# Mutating a minibinder against a pRiA4b Orf3-like protein

The target is a plasmid pRiA4b Orf3-like domain-containing protein from Acetobacteraceae. Its binding site consists mostly of loops, where aromatic side chains lie among many acidic ones.

Target sequence: MAPAALTATAVRLRITLKGSKPAIWREVLVPTSMTMQTLHQTIQAAMGWWDAHLFEFDVGDERIGMPDPDWDAAGVTPARRVKLASLLRRGVHRFTYLYDFGDHWEHLIEIKREIPLLPGEEVPILLAGERRCPPEDVGSLSGFEDFLDAMADPSHPEHEATTTWYGGPFDPTDMDEPRISGNLAAIARRRQRGKPTRRL

Starting minibinder, 82 residues: MKLSRETLEELLEEHREYRREVAENGYNPQKGYPPFKSKILSAGGVLVELKGDKVVVIEPNRNYYVYTHEEFLEMLERLLRE

Every structure and binding outcome here comes from prediction, not measurement.

At the start, a binder loop holding Y33, P35 and S38 lies against target W50, A52, H53 and E136, while the binder's strands face target L54, W71, D100 and F101. Each variant is made from the best design so far and compared with it.

## K37M + E59Q

Q: Binder loop residue K37 touches target A52 and hydrogen-bonds to the backbone of D51, while binder strand residue E59 has no steady partner. What happens when both lose their charge?

A: The pair is predicted to diminish binding. M37 still touches target A52, and Q59 only grazes target W71. Methionine cannot replace lysine's hydrogen bond, a plausible cost, though neither mutation is tested alone.

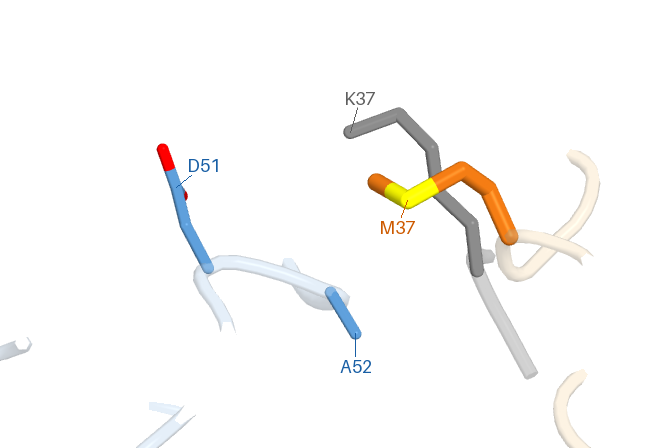
K37M beside target D51 and A52, with the old side chain gray, the new one orange and target residues blue. Each close-up shows one of several predicted models, with close polar atoms joined by dashes; the text follows the consensus of the predictions, so the two can differ.

## P60A

Q: Binder P60, in a loop, rests against target W71. How does alanine compare?

A: Predicted binding diminishes. A60 hardly reaches target W71, although the backbone of binder I58 gains a hydrogen bond to it. Proline's ring probably supplies both packing surface and loop shape.

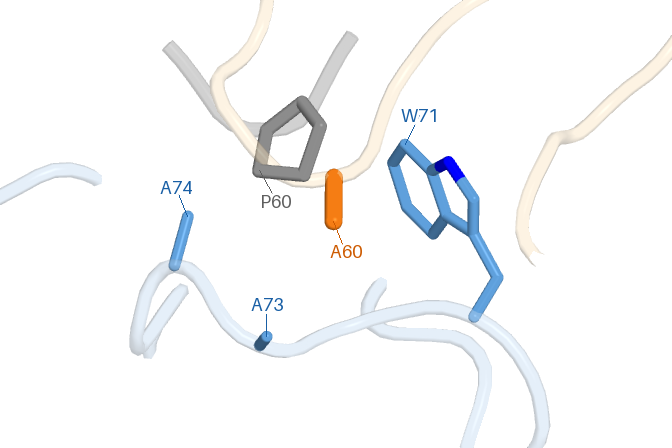
P60A with target W71, A73 and A74.

## V56L + I58L

Q: On the binder's third strand, V56 grazes target F101 and G102, and I58 leans on F101. What do two leucines do?

A: They are predicted to diminish binding sharply. No reliable bound arrangement emerges, so there are no new contacts to examine. Leucine branches differently and favors strands less than either original residue, which may matter here.

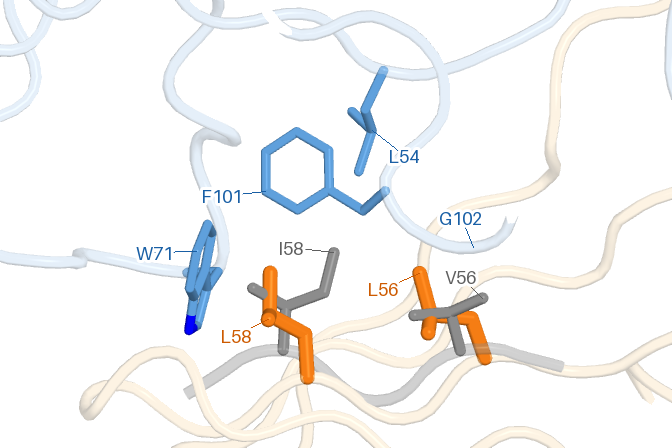
V56L and I58L with target L54, W71, F101 and G102.

## F36Y

Q: Binder loop residue F36 brushes target A52 and H53. What follows from adding a hydroxyl?

A: Binding is predicted to diminish. Y36 adds only a faint contact with target E136, while binder Y33 loses target P135 and Y166, and binder P35 loses target W50. The hydroxyl may unsettle the surrounding loop.

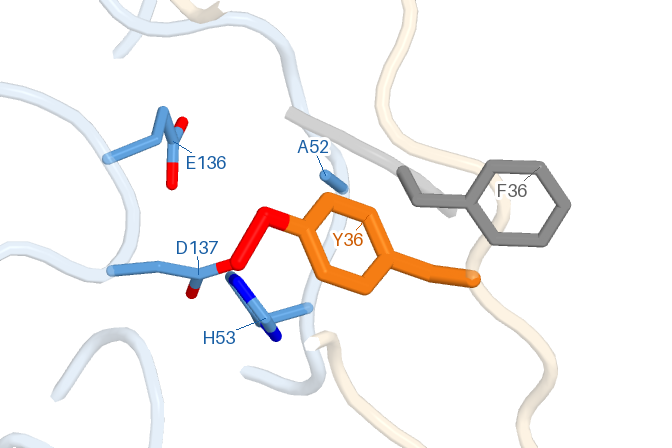
F36Y near target A52, H53, E136 and D137.

## K54E + Y64F

Q: In the binder's strands, K54 forms a salt bridge with target D103, and Y64 lies against target F101. What if the charge is reversed and the hydroxyl removed?

A: Predicted binding diminishes greatly, and the binder shifts. F64 touches target F101 and G102, while E54 puts a negative charge beside target D103. Repulsion is a likely cause, though Y64F may contribute.

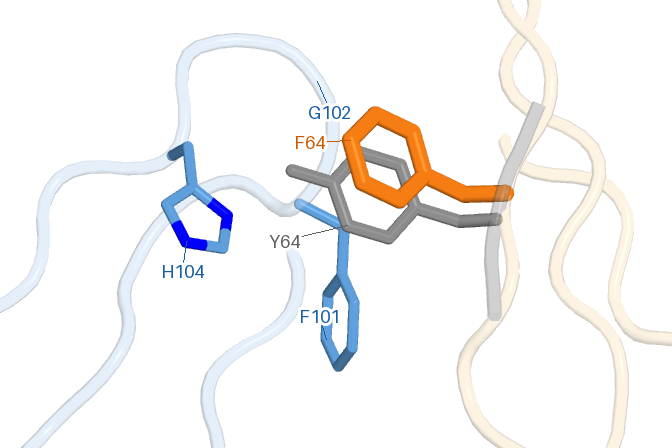
Y64F with target F101, G102 and H104.

## P60L

Q: Binder P60 contacts target W71. How does the larger leucine fare there?

A: It is predicted to diminish binding. L60 reaches target D70 and W71, but the binder moves and its Y33 loses target P135, E136 and Y166. With both alanine and leucine falling short, proline's backbone constraint seems more important than size.

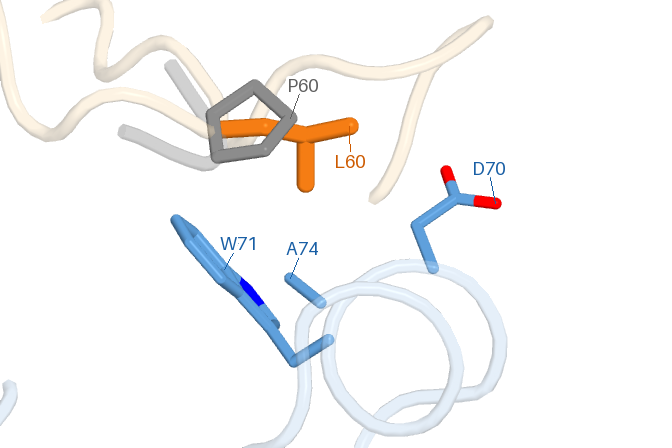
P60L with target D70, W71 and A74.

## K37R + V56A

Q: Binder K37 contacts target D51 and A52, and binder V56 skims target F101 and G102. What do arginine and alanine bring?

A: Together they are predicted to diminish binding severely. The binder shifts, R37 finds no steady partner, and A56 only grazes target G102. Positive charge alone apparently does not preserve lysine's contacts, but the smaller A56 could also be responsible.

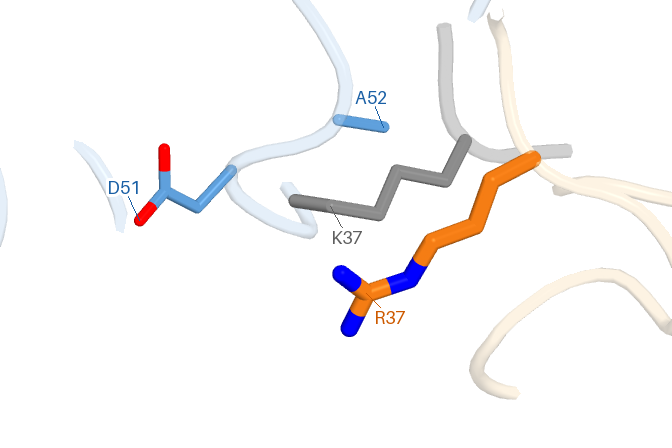
K37R beside target D51 and A52.

## Y33W + E49L

Q: Binder loop residue Y33 nestles against target W50, P135, E136 and Y166. Binder strand residue E49 hydrogen-bonds to the backbone of target L54, close to the like-charged D100. What comes of a larger ring and a nonpolar replacement?

A: Predicted binding diminishes steeply, and the binder cannot be placed with confidence. Tryptophan may fit poorly, or losing the hydrogen bond may outweigh any relief from repulsion.

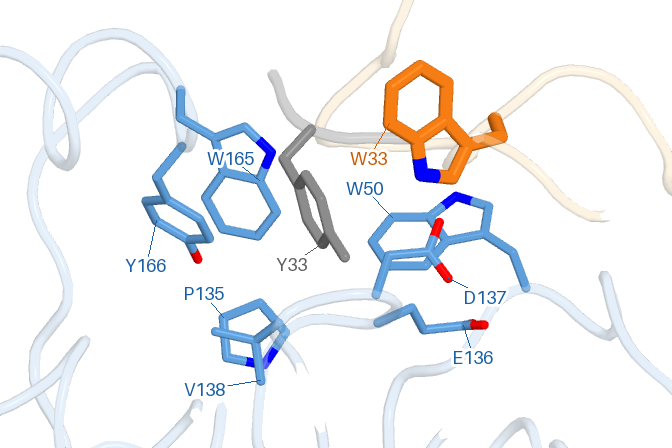
Y33W, overlaid on the earlier design's pose, with target W50, P135, E136, W165 and Y166.

## I40L

Q: Binder I40, on the first strand, sits against target L54. Does swapping it for its isomer matter?

A: The swap is predicted to diminish binding. L40 still meets target L54, so the local contacts do not explain the result. Farther away, binder Y33 loses target P135, E136 and Y166.

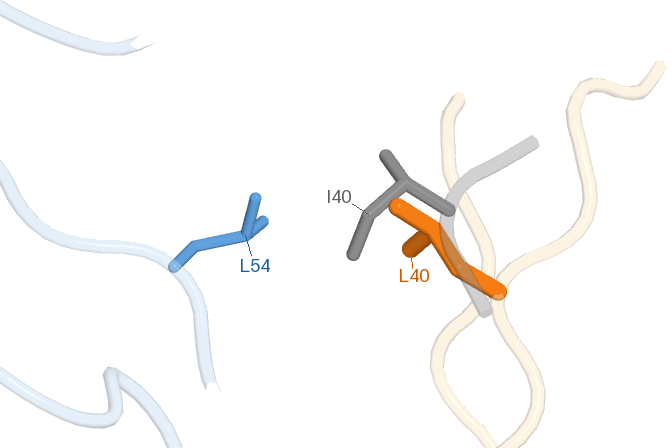
I40L beside target L54.

## K51E

Q: Binder K51, on the second strand, touches target H53 and forms salt bridges with D100 and D137. What does glutamate do here?

A: It is predicted to diminish binding drastically, leaving no dependable model of the complex. A negative charge between two aspartates probably turns attraction into repulsion.

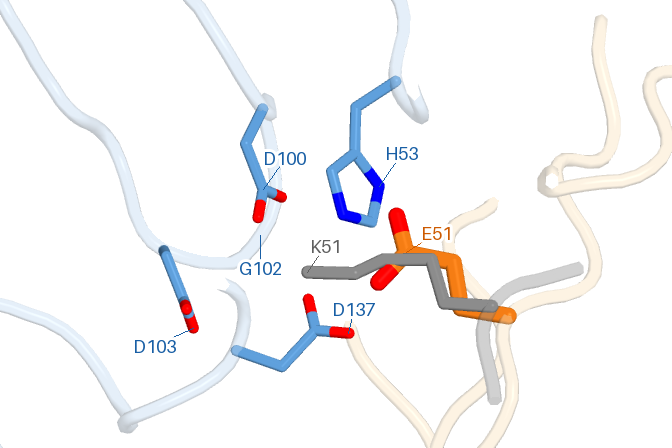
K51E among target H53, D100, G102, D103 and D137.

## G52F

Q: Binder loop residue G52 has no lasting target contact. What happens when it gains an aromatic ring?

A: The mutation is predicted to boost binding. F52 lies against target D137, and binder V56, I58 and P60 gain contacts with target G102, W71 and D72, respectively. The ring may fill unused space and help seat the strands. This variant replaces the start as the best design so far.

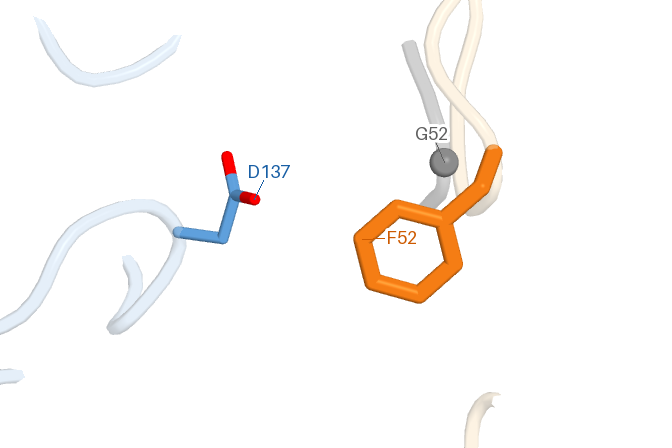
G52F beside target D137.

## V56L

Q: Binder V56 now rests on target G102. What does leucine do here on its own?

A: Predicted binding is essentially unchanged, so valine stays. L56 keeps the contact with target G102. This points toward I58L, or the combination, as the trouble in V56L + I58L, although that variant lacks F52.

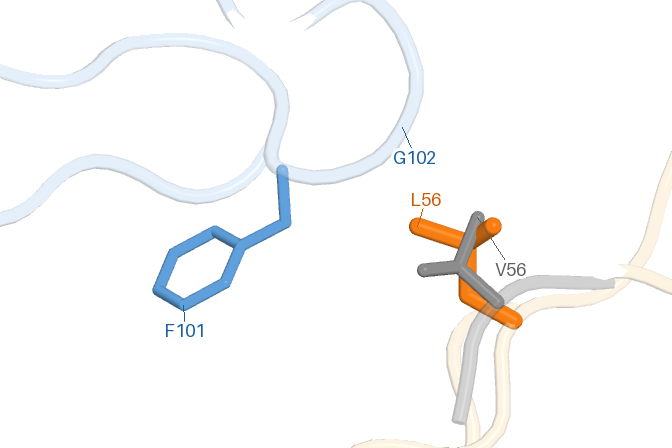
V56L with target F101 and G102.

## Q30G + F36P

Q: In the binder's long loop, Q30 brushes target T164 and W165, and F36 brushes target A52 and H53. How do glycine and proline change things?

A: They are predicted to boost binding, and both are carried forward. G30 makes a backbone-to-backbone hydrogen bond with target Y166, and binder N28 bonds to the backbones of target T164 and W165. P36 has only faint contacts. Glycine's freedom and proline's rigidity may reshape the loop, but their contributions cannot be separated.

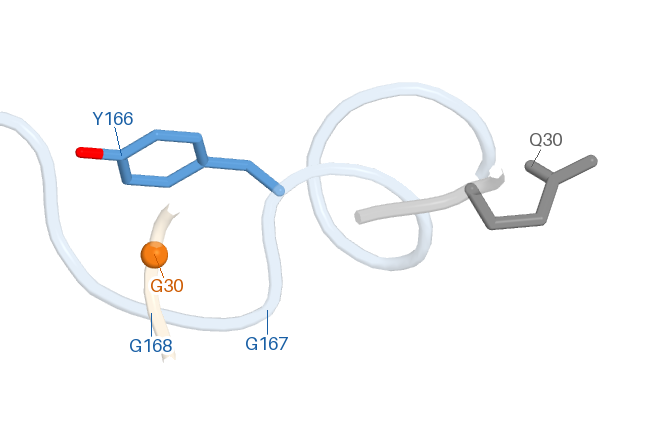
Q30G, with the old binder overlaid on the new pose, near target Y166, G167 and G168.

## K51F

Q: Binder K51 now pairs with target D100, D103 and D137 while touching H53. What is the effect of phenylalanine?

A: Binding is predicted to diminish greatly, with no trustworthy placement of the binder. Since a neutral ring and an acid both fare badly, the positive charge is probably what this position needs.

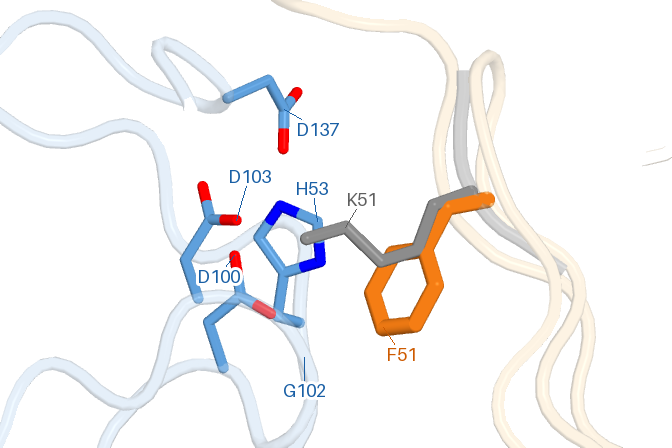
K51F among target H53, D100, G102, D103 and D137.

## V46I

Q: Binder V46, on the second strand, just reaches target W71. What does an extra carbon do?

A: It diminishes predicted binding. I46 still only grazes target W71, while binder P60 loses that residue and binder K51 loses its salt bridge to target D103. The added bulk may nudge the strands out of position.

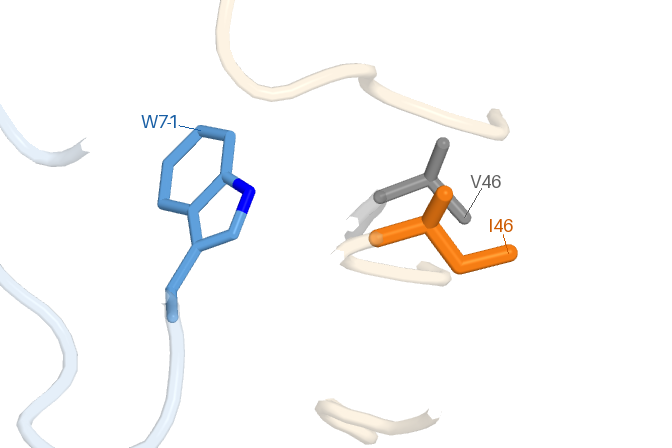
V46I beside target W71.

## S38P + L47T

Q: Binder loop residue S38 hydrogen-bonds to target H53 and the backbone of A52. Binder strand residue L47 contacts target D68 and W71. How do proline and threonine fare?

A: The pair is predicted to diminish binding markedly. T47 still touches target W71, and P38 rests on target A52 without hydrogen bonds. Proline lacks both serine's hydroxyl and its backbone NH, a likely cost, though L47T may share the blame.

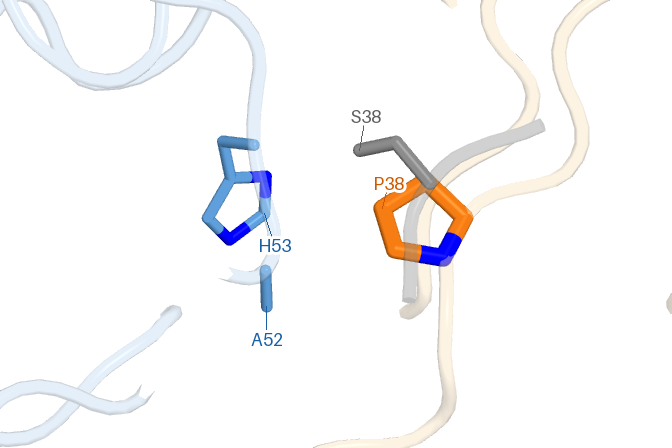
S38P with target A52 and H53.

## L47A

Q: Binder L47 lies against target D68 and W71. What if it is trimmed to alanine?

A: Trimming is predicted to boost binding, and the mutation is kept. A47 retains target W71, while binder K51 gains packing against target D100, and binder F52 against target D137 and W165. Binder S42 loses its hydrogen bond to target D68. A smaller side chain may let the binder settle more favorably.

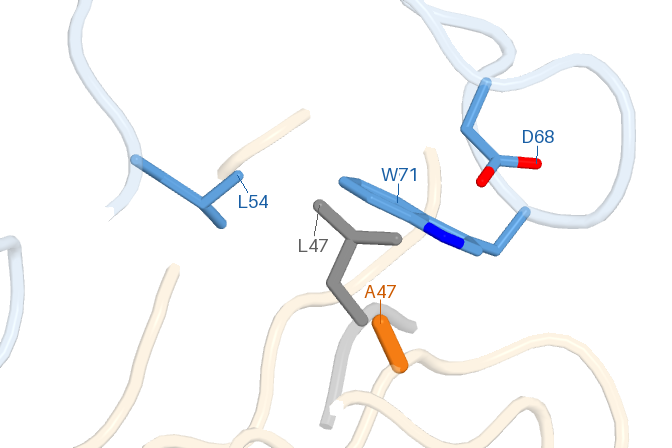
L47A with target L54, D68 and W71.

## Q30G + F36P + L47A + G52F

The best design overall carries these four mutations, which together are predicted to boost binding greatly over the start.

Final sequence: MKLSRETLEELLEEHREYRREVAENGYNPGKGYPPPKSKILSAGGVAVELKFDKVVVIEPNRNYYVYTHEEFLEMLERLLRE

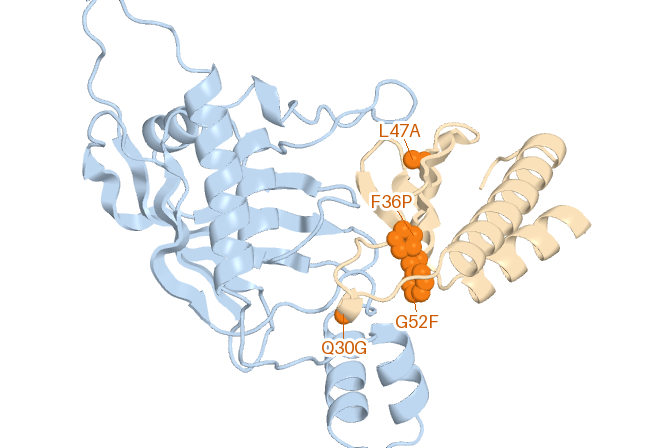
The final complex, with the target pale blue, the binder pale orange and the side chains changed from the start as orange spheres.

## What this target wants from a binder

The predictions favor positive charge facing the target's acids, most clearly binder K51 against target D100, D103 and D137. Binder K54 also pairs with target D103, and the untested binder R62 with target E56 and D72.

They also favor nonpolar side chains of particular shapes: binder I40 on target L54, a small A47 on target W71, I58 on target W71 and F101, and an aromatic F52 on target D137 and W165. In the binder's loops, they favor G30 together with P36 for backbone bonding along target T164 to Y166, a hydrogen-bonding S38 beside target A52 and H53, and a rigid P60 beside target A73 and A74.

On the binder, the predictions argue against replacing K51 or P60, enlarging V46, or placing acids at 51 and 54, though the evidence at 54, as at 38 and 58, comes from paired mutations. Even conservative swaps such as I40L and F36Y can diminish predicted binding.